Q: A lysine on one of the target's helices meets all three heavy-chain binding loops of this antibody Fv. The target is the putative pterin-4-alpha-carbinolamine dehydratase from Koribacter versatilis.

Its sequence is: MSKTLTDPELQTALGSLHGWAKNGIAIERKYEFKDFLEAMKFVNKVADAAEAAGHHPDIQIVYSRVTLQLTSHDSGGVTHRDIKMAGRLNEIHP

The starting design is: VH: QVQLVQSGAEVKKPGASVKVSCKASGYTSAVQEVNWVRQATGQGLEWMGWIFIKFGLTGYAQKFQGRVTMTRNTSISTAYMELSSLRSEDTAVYYCARDREGDQRYQFAYWGQGTTVTVSS VL: QSVLTQPPSVSAAPGQKVTISCSGSSSNIGRNYVSWYQQLPGTAPKLLIYDNNKRPSGIPDRFSGSKSGTSATLGITGLQTGDEADYYCGTYDKSTNEPYVFGGGTKLTVL

Structure prediction before any mutation:
Amino acid sequence: MSKTLTDPELQTALGSLHGWAKNGIAIERKYEFKDFLEAMKFVNKVADAAEAAGHHPDIQIVYSRVTLQLTSHDSGGVTHRDIKMAGRLNEIHP
Amino acid sequence: QVQLVQSGAEVKKPGASVKVSCKASGYTSAVQEVNWVRQATGQGLEWMGWIFIKFGLTGYAQKFQGRVTMTRNTSISTAYMELSSLRSEDTAVYYCARDREGDQRYQFAYWGQGTTVTVSS
Amino acid sequence: QSVLTQPPSVSAAPGQKVTISCSGSSSNIGRNYVSWYQQLPGTAPKLLIYDNNKRPSGIPDRFSGSKSGTSATLGITGLQTGDEADYYCGTYDKSTNEPYVFGGGTKLTVL
Repeated sequence: MSKTLTDPELQTALGSLHGWAKNGIAIERKYEFKDFLEAMKFVNKVADAAEAAGHHPDIQIVYSRVTLQLTSHDSGGVTHRDIKMAGRLNEIHP
Repeated sequence: QVQLVQSGAEVKKPGASVKVSCKASGYTSAVQEVNWVRQATGQGLEWMGWIFIKFGLTGYAQKFQGRVTMTRNTSISTAYMELSSLRSEDTAVYYCARDREGDQRYQFAYWGQGTTVTVSS
Repeated sequence: QSVLTQPPSVSAAPGQKVTISCSGSSSNIGRNYVSWYQQLPGTAPKLLIYDNNKRPSGIPDRFSGSKSGTSATLGITGLQTGDEADYYCGTYDKSTNEPYVFGGGTKLTVL
């Protein structure tokens, strides 16, 4: 299992991860879109990135709002894999 | 085209330290680990650890914990691996390697040319 | 010792087929994708197979991979003298603090 980040390591990483914040054992980013179709375009890009990486966020869609959560359930918290995916998702949607 | 270019060969005495650099270019994503793998003459590949250039996070193999330090310079996309308290058995070729674009499963598609480190008295 | 076991060497004549095995456990091969690397003499390793059985662009289809249970196999058909190299399997290992392990390597000699 990948090692979970210490609190200092996580805070340092979050300082370089615009829009992401700790929420329990996960990191989370919320997105607002013009309409449902734009939200779904983003979610499909997220799906493509997650499949390619072999690591998937929890995705919540409420009309034009999307919430992504990243955690490593097998490790019980945030690992470097979650940080990598969050960084990738920020490249997809800055 | 992803390229990993490493610093040149080093000759060191036992007890010294060595610092190998790995400059990454040509990637489409700035979010990447650089992995370090070594190979002693006539021996197999041995994974040493990884560093995220962007985040400075590291993970070290247990065997090297306490002797290896990985650092980076984000502005020139360069990772460094420093191995201290060198012994003759640390004589090896040191490679940097990187996963396939977008992959997190450590399927190393990109390798540096290797840096030969010789530890001798 | 490597947690992934490969035969130390294999050999065959040009034009023939060889297989190279890689034996692991449920914490590595059993749950994770296997990669294979070719290392020609004096060169860096090259990714030969990923996702158990997929070839990167430029790798000919005479190289194949498969996985069954906790074992993986690299197959090489139509052997050429240029295939003489060391071959390594590799995979993620959930049971260690190390995210990646290599097999001990197999030297292929083409006679």

What do the comparisons rest on?

A: The structures and binding effects are all computational predictions, with no experimental measurement behind them. HC and LC mark the antibody's heavy and light chains, and residues without either label belong to the target. Numbering runs sequentially along each chain.

Q: Is there any binding benefit from HC p.Ala30Thr/p.Gln104Leu/p.Arg105Phe/p.Phe108Leu?

A: None; the set is a predicted liability. In CDR-H3, HC Leu104 keeps glutamine's packing but cannot make its side-chain hydrogen bonds to Arg81, and HC Phe105 loses arginine's bond to the Ala52 backbone. HC Thr30 adds a bond to Glu91, while HC 108 has no steady contact either way. Losing polar contacts may be the cost, but no single substitution can be blamed.

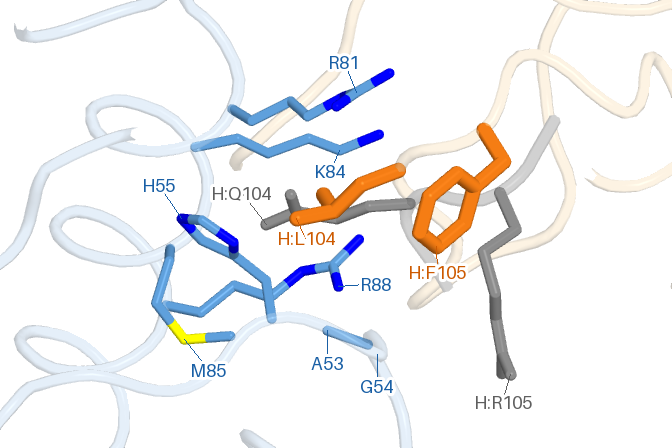
HC p.Gln104Leu/p.Arg105Phe near Ala53, Gly54 and Arg81, with old side chains gray, new ones orange and target residues blue. Throughout, dashed lines are the polar contacts of just the one model drawn; the text counts only contacts that most of the models share.

Q: Could HC p.Glu33Tyr/p.Phe52Ala/p.Asp103Ile/p.Arg105Val cost the starting design some of its grip?

A: Yes, the predicted grip loosens greatly, and the antibody can no longer be placed reliably. Originally, HC Glu33 forms a salt bridge with Lys84, that central lysine, and a hydrogen bond with His80, while HC Phe52 rests against both. HC Asp103 bonds to Lys84 through its backbone, and HC Arg105 to the Ala52 backbone. Disturbing so much together plausibly undoes the interface.

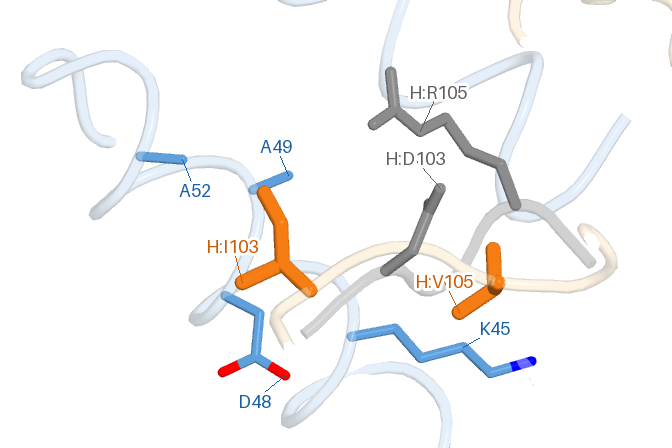
HC p.Asp103Ile/p.Arg105Val near Lys45, Asp48 and Ala52, with the old binder laid onto the new pose.

Q: How does HC p.Ala30Thr alone change affinity?

A: It probably leaves the predicted affinity unchanged, so the start remains the best design so far. This CDR-H1 position already bonds to Glu91 through its backbone, and threonine's hydroxyl adds a side-chain bond. Losses elsewhere, including the bond from HC Tyr106 to His80, may offset that.

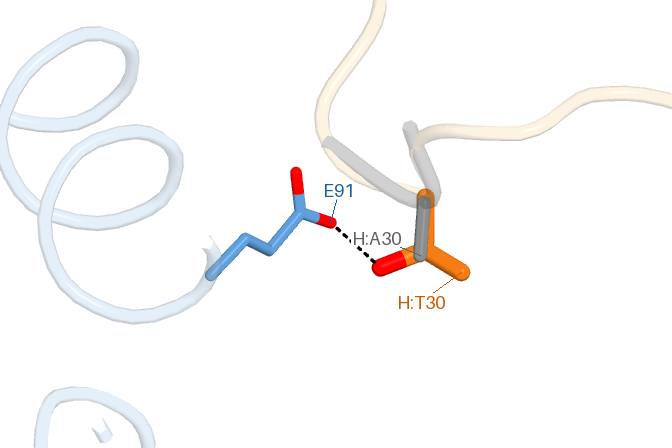
HC p.Ala30Thr beside Glu91.

Q: Can you tell me whether HC p.Gln104Leu by itself improves or worsens binding?

A: Neither; it looks neutral in the prediction and is not kept. Leucine gives up the hydrogen bonds to Arg81 and the contact with His55, but retains the backbone bond to Ala53 and still lies against Ala53, Arg81 and Lys84. Filling this space may matter more than having an amide in it.

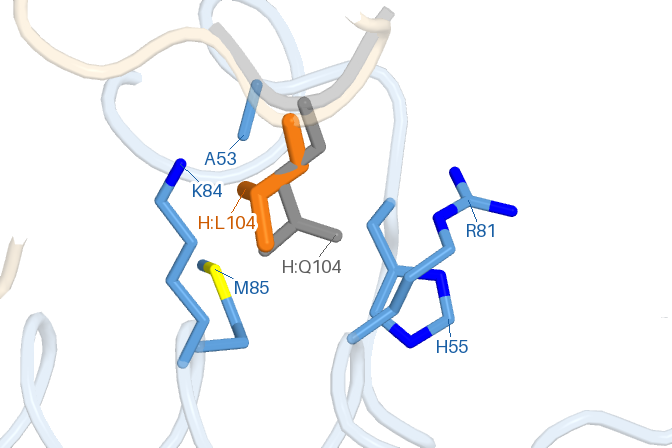
HC p.Gln104Leu among Ala53, His55, Arg81 and Lys84.

Q: Should LC p.Thr96Tyr be avoided?

A: Not necessarily; it is computed to be neutral, though it isn't carried forward. Threonine in CDR-L3 only grazes Met1, whereas the larger tyrosine reaches Ser2 and Lys3. Meanwhile, HC Gly102 loses its backbone bond to Ala53. Chain ends are often mobile, so extra packing there may be worth little.

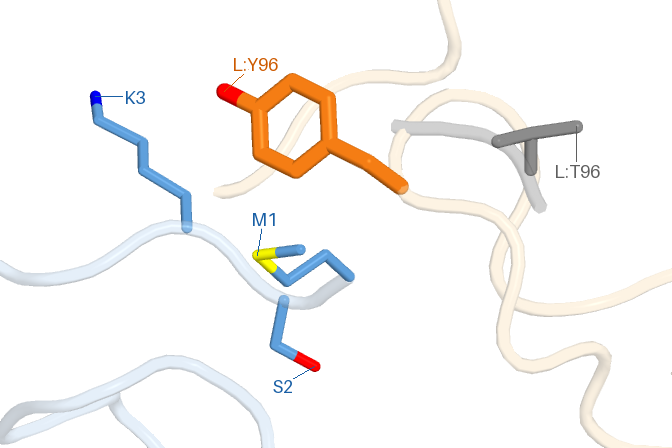
LC p.Thr96Tyr beside Met1, Ser2 and Lys3.

Q: Say whether HC p.Asp103Ser raises binding.

A: It does in the prediction, and this becomes the best design so far. Serine keeps the same backbone bond to Lys84, so its own contacts don't explain the gain. Next door, HC Arg105 shifts its hydrogen bond from the backbone of Ala52 to that of Glu51, and LC Tyr92 gains one to the Met1 backbone. A small, uncharged residue may let CDR-H3 settle more comfortably.

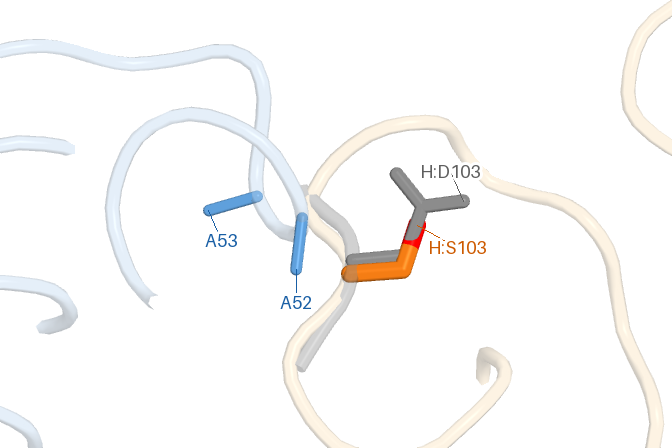
HC p.Asp103Ser near Ala52 and Ala53.

Q: With HC Ser103 in place, is there any benefit from HC p.Lys54Gln?

A: None; it's a large predicted liability. This CDR-H2 lysine merely brushes Ser16, and glutamine makes no lasting contact. Elsewhere, HC Gln32 and HC Glu33 lose hydrogen bonds to Lys84 and His80 respectively, and HC Arg98 comes close to the like-charged Lys84. The effect seems indirect, perhaps through how the loops sit.

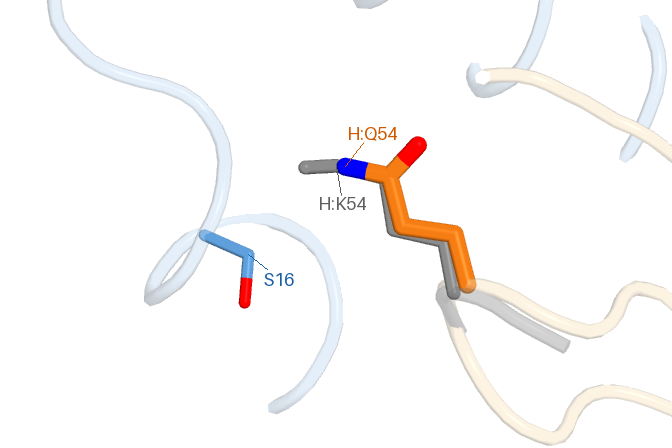
HC p.Lys54Gln near Ser16.

Q: Could HC p.Arg105Asn weaken the binder's grip?

A: No, the modelled grip stays as before, and arginine is retained. Asparagine drops the bond to the Glu51 backbone and only skims Ala52, Ala53 and Gly54 at the end of a helix. Either that bond is dispensable, or new light-chain bonds to Met1 and Ser2 compensate.

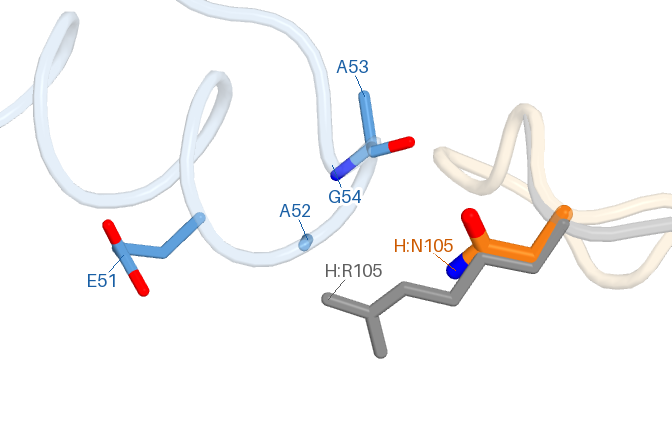
HC p.Arg105Asn beside the stretch from Glu51 to Gly54.

Q: How does HC p.Lys54Thr change affinity?

A: It is expected to lower it sharply. Like glutamine, threonine loses the faint touch on Ser16, and again HC Gln32 lets go of Lys84 and HC Val31 of Arg88. Both uncharged replacements fare badly, which suggests that lysine's charge or reach matters. Its direct contact cannot explain so large an effect.

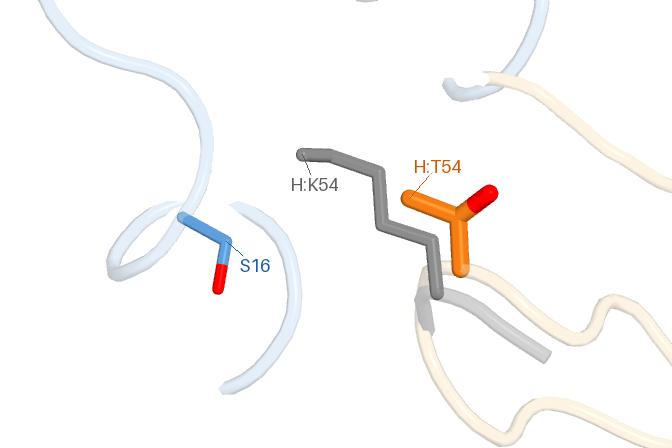
HC p.Lys54Thr near Ser16.

Q: Does HC p.Arg105Val improve or worsen binding?

A: It worsens predicted binding. Valine loses the Glu51 bond and hardly reaches Ala53, while the bonds from HC Gly102 to Ala53 and HC Glu33 to His80 also go. Asparagine lacks the Glu51 bond without harm, so the likelier problem is that a branched, nonpolar side chain suits this loop poorly.

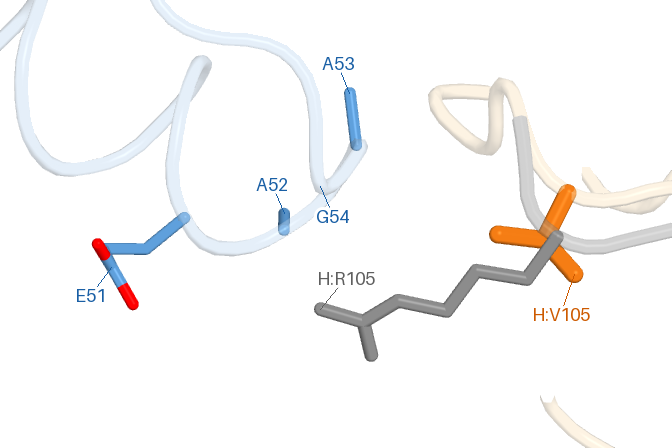
HC p.Arg105Val beside Glu51, Ala52, Ala53 and Gly54.

Q: Should HC p.Gln32Asn/p.Phe52Leu/p.Gln104Leu with LC p.Lys94Pro be avoided?

A: Not necessarily; the combination is predicted to be neutral, leaving the best design so far unchanged. The shorter HC Asn32 loses the bond to Lys84. Both leucines preserve their predecessors' packing, though HC Leu104 forfeits the bonds to Arg81. LC Pro94 makes backbone bonds with Met1 and Ser2, where lysine only grazes Met1. Gains and losses may be cancelling.

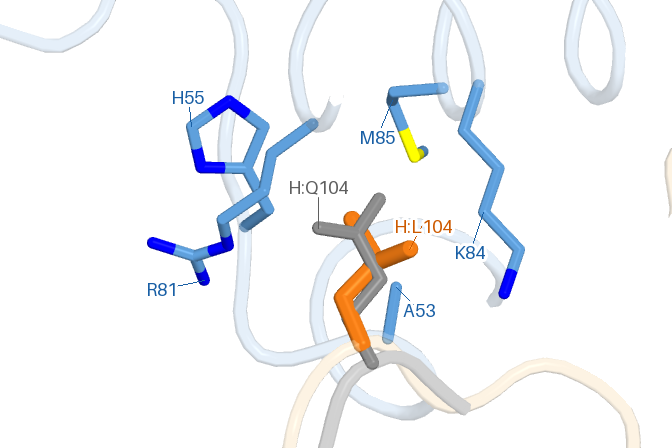
HC p.Gln104Leu among Ala53, His55, Arg81, Lys84 and Met85.

Q: Say whether HC p.Ser29Phe/p.Gly102Asn/p.Gln104Leu/p.Arg105Phe raises binding.

A: It doesn't; computed binding falls steeply, and the pose is too uncertain to read new contacts from. All the replaced residues make hydrogen bonds: HC Ser29 to Glu91, HC Gly102 to Ala53, HC Gln104 to Ala53 and Arg81, and HC Arg105 to Glu51. Added bulk and the loss of glycine's flexibility could both hurt, but their shares cannot be separated.

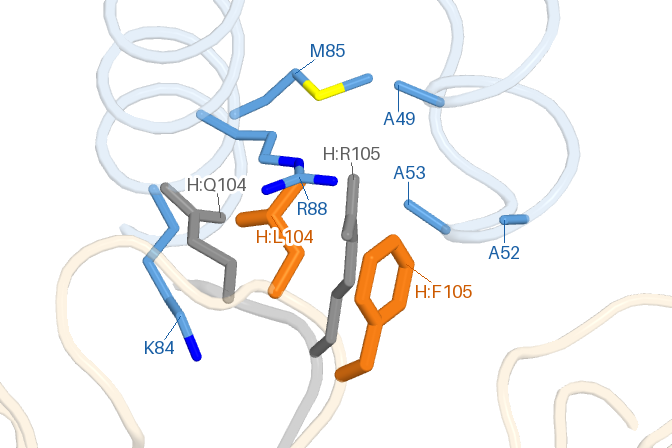
HC p.Gln104Leu/p.Arg105Phe near Ala52, Ala53, Lys84 and Arg88, with the old binder laid onto the new pose.

Q: Any binding benefit from HC p.Trp50Gln?

A: None; it is modelled as a liability. Tryptophan in CDR-H2 lies against His80, and glutamine trades that packing for a hydrogen bond. HC Glu33 loses its own bond to His80, along with its packing against Lys84. The histidine seems better served by a broad aromatic surface here than by another polar partner.

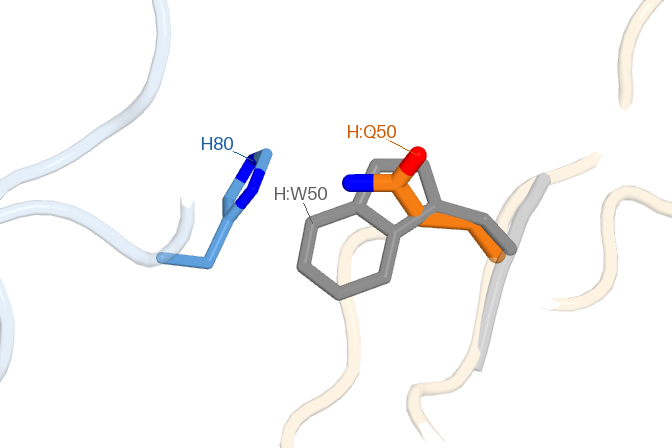
HC p.Trp50Gln beside His80.

Q: Could HC p.Ala30Thr with LC p.Lys94Ser/p.Asn97Asp/p.Tyr100Gly cost some grip?

A: No, the predicted grip tightens, and this is now the best design so far. LC Ser94 turns a glancing contact with Met1 into a backbone bond. LC Asp97 nestles against Met1 and Ser2 and bonds to Ser2, where asparagine has no steady contact. HC Thr30 adds its bond to Glu91, and LC 100 has no stable contact before or after. Since HC p.Ala30Thr alone is neutral in the starting design, the light chain may be responsible, though no one substitution can take the credit.

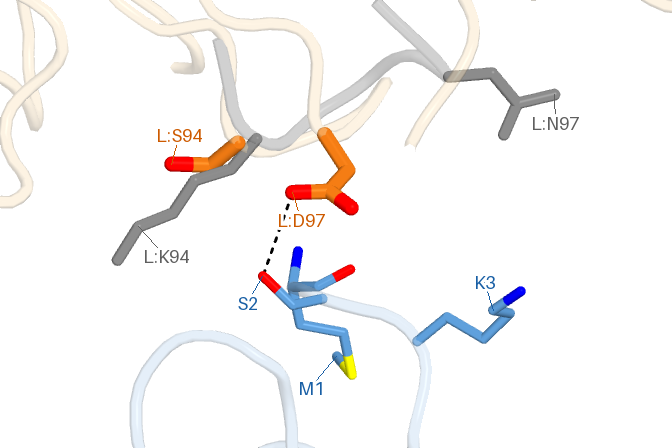
LC p.Lys94Ser/p.Asn97Asp near Met1, Ser2 and Lys3, with the old binder laid onto the new pose.

Q: On that background, how does HC p.Phe52Leu change affinity?

A: It probably raises it, by the prediction, and the substitution is carried forward. Phenylalanine touches both His80 and Lys84, while leucine keeps only Lys84. HC Glu33 regains the hydrogen bond to His80 that the previous design lacks, although HC Ser103 loses its backbone bond to Lys84. A smaller hydrophobic side chain may leave the glutamate room to reach the histidine.

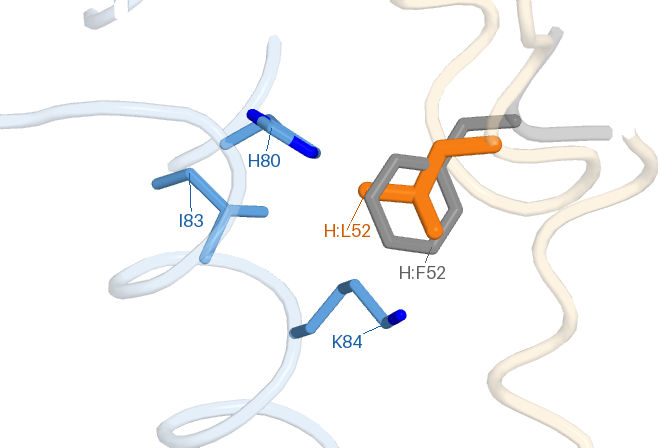
HC p.Phe52Leu beside His80, Ile83 and Lys84.

Q: Can you tell me whether HC p.Val34Ile/p.Gln104Arg/p.Gln107Ile with LC p.Ser95Val improves or worsens binding?

A: It worsens computed binding. HC Arg104 keeps the backbone bond to Ala53 but loses glutamine's packing and its bonds to Arg81, placing a positive charge near that arginine instead. HC 34 and HC 107 make no steady contact in either form, and LC Val95 just reaches Met1. Charge repulsion is a plausible cause, though it is not tested alone.

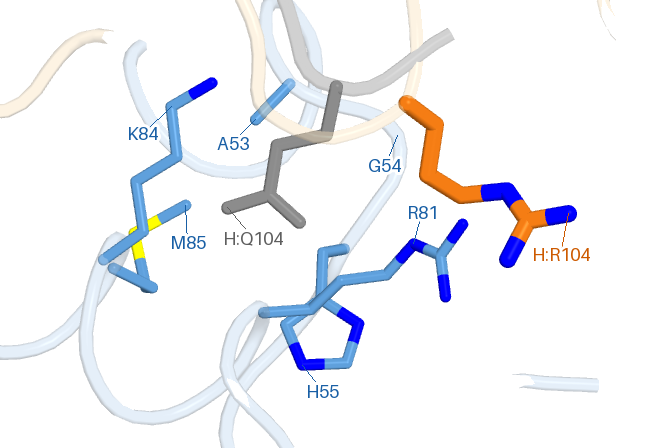
HC p.Gln104Arg among Ala53, His55, Arg81 and Lys84.

Q: Should HC p.Thr30Arg be avoided?

A: Not necessarily; the expected effect is neutral, and threonine stays. Arginine loses the side-chain bond to Glu91 but keeps the backbone one. Alanine, threonine and arginine all share that backbone bond, which may be why the side chain makes so little difference.

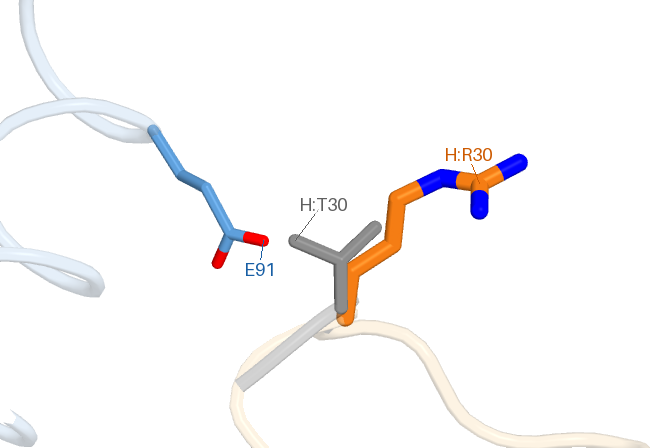
HC p.Thr30Arg beside Glu91.

Q: Say whether LC p.Asp97Asn raises binding.

A: It doesn't; predicted binding is flat, and aspartate stays. Both residues lie against Met1 and Ser2. Aspartate bonds to Ser2 and the Lys3 backbone, whereas asparagine bonds to the backbones of Met1 and Ser2. This reversal suggests that the negative charge is not what drives the earlier combined gain.

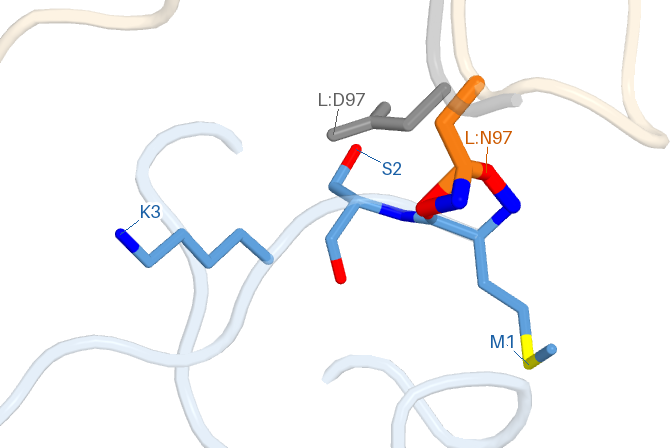
LC p.Asp97Asn beside Met1, Ser2 and Lys3.

Q: Which design comes out best overall?

A: The one carrying HC p.Ala30Thr/p.Phe52Leu/p.Asp103Ser and LC p.Lys94Ser/p.Asn97Asp/p.Tyr100Gly. It is predicted to bind far better than the start, with a confidently modelled interface.

Its sequence is: VH: QVQLVQSGAEVKKPGASVKVSCKASGYTSTVQEVNWVRQATGQGLEWMGWILIKFGLTGYAQKFQGRVTMTRNTSISTAYMELSSLRSEDTAVYYCARDREGSQRYQFAYWGQGTTVTVSS VL: QSVLTQPPSVSAAPGQKVTISCSGSSSNIGRNYVSWYQQLPGTAPKLLIYDNNKRPSGIPDRFSGSKSGTSATLGITGLQTGDEADYYCGTYDSSTDEPGVFGGGTKLTVL

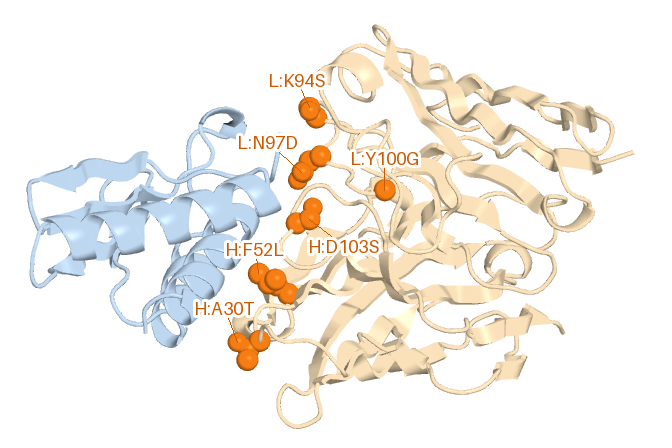
The whole final complex, with the target pale blue, the binder pale orange and side chains that differ from the start as orange spheres.

Q: What does this target want from a binder?

A: The predictions favor a heavy chain gathered around the helix bearing His80 and Lys84. Acidic HC Glu33 pairs with both, aromatic HC Trp50 covers the histidine, and leucine does better than phenylalanine at HC 52. Hydrophobic HC Val31 lies against Lys84 and Gly87, while HC Phe55 and HC Leu57 cover Ile83 and the patch around Leu5, Ala13 and Leu17, although these three are never varied. HC Ser29 and the backbone of HC 30 hold Glu91, and HC Tyr106 bonds to His80.

In CDR-H3, they favor backbone bonding to Ala53, serine over aspartate at HC 103, an uncharged, space-filling glutamine or leucine at HC 104, and a polar arginine or asparagine at HC 105. In CDR-L3, they favor LC Ser94 and LC Gly100 as a set with aspartate or asparagine at LC 97, so that the loop hydrogen-bonds to the target's amino terminus.

They argue against replacing HC Lys54, despite its slight contact, and against glutamine at HC 50 or valine at HC 105. Less certainly, they disfavor a positive charge facing Arg81 and swapping several polar contact residues for hydrophobic ones at once.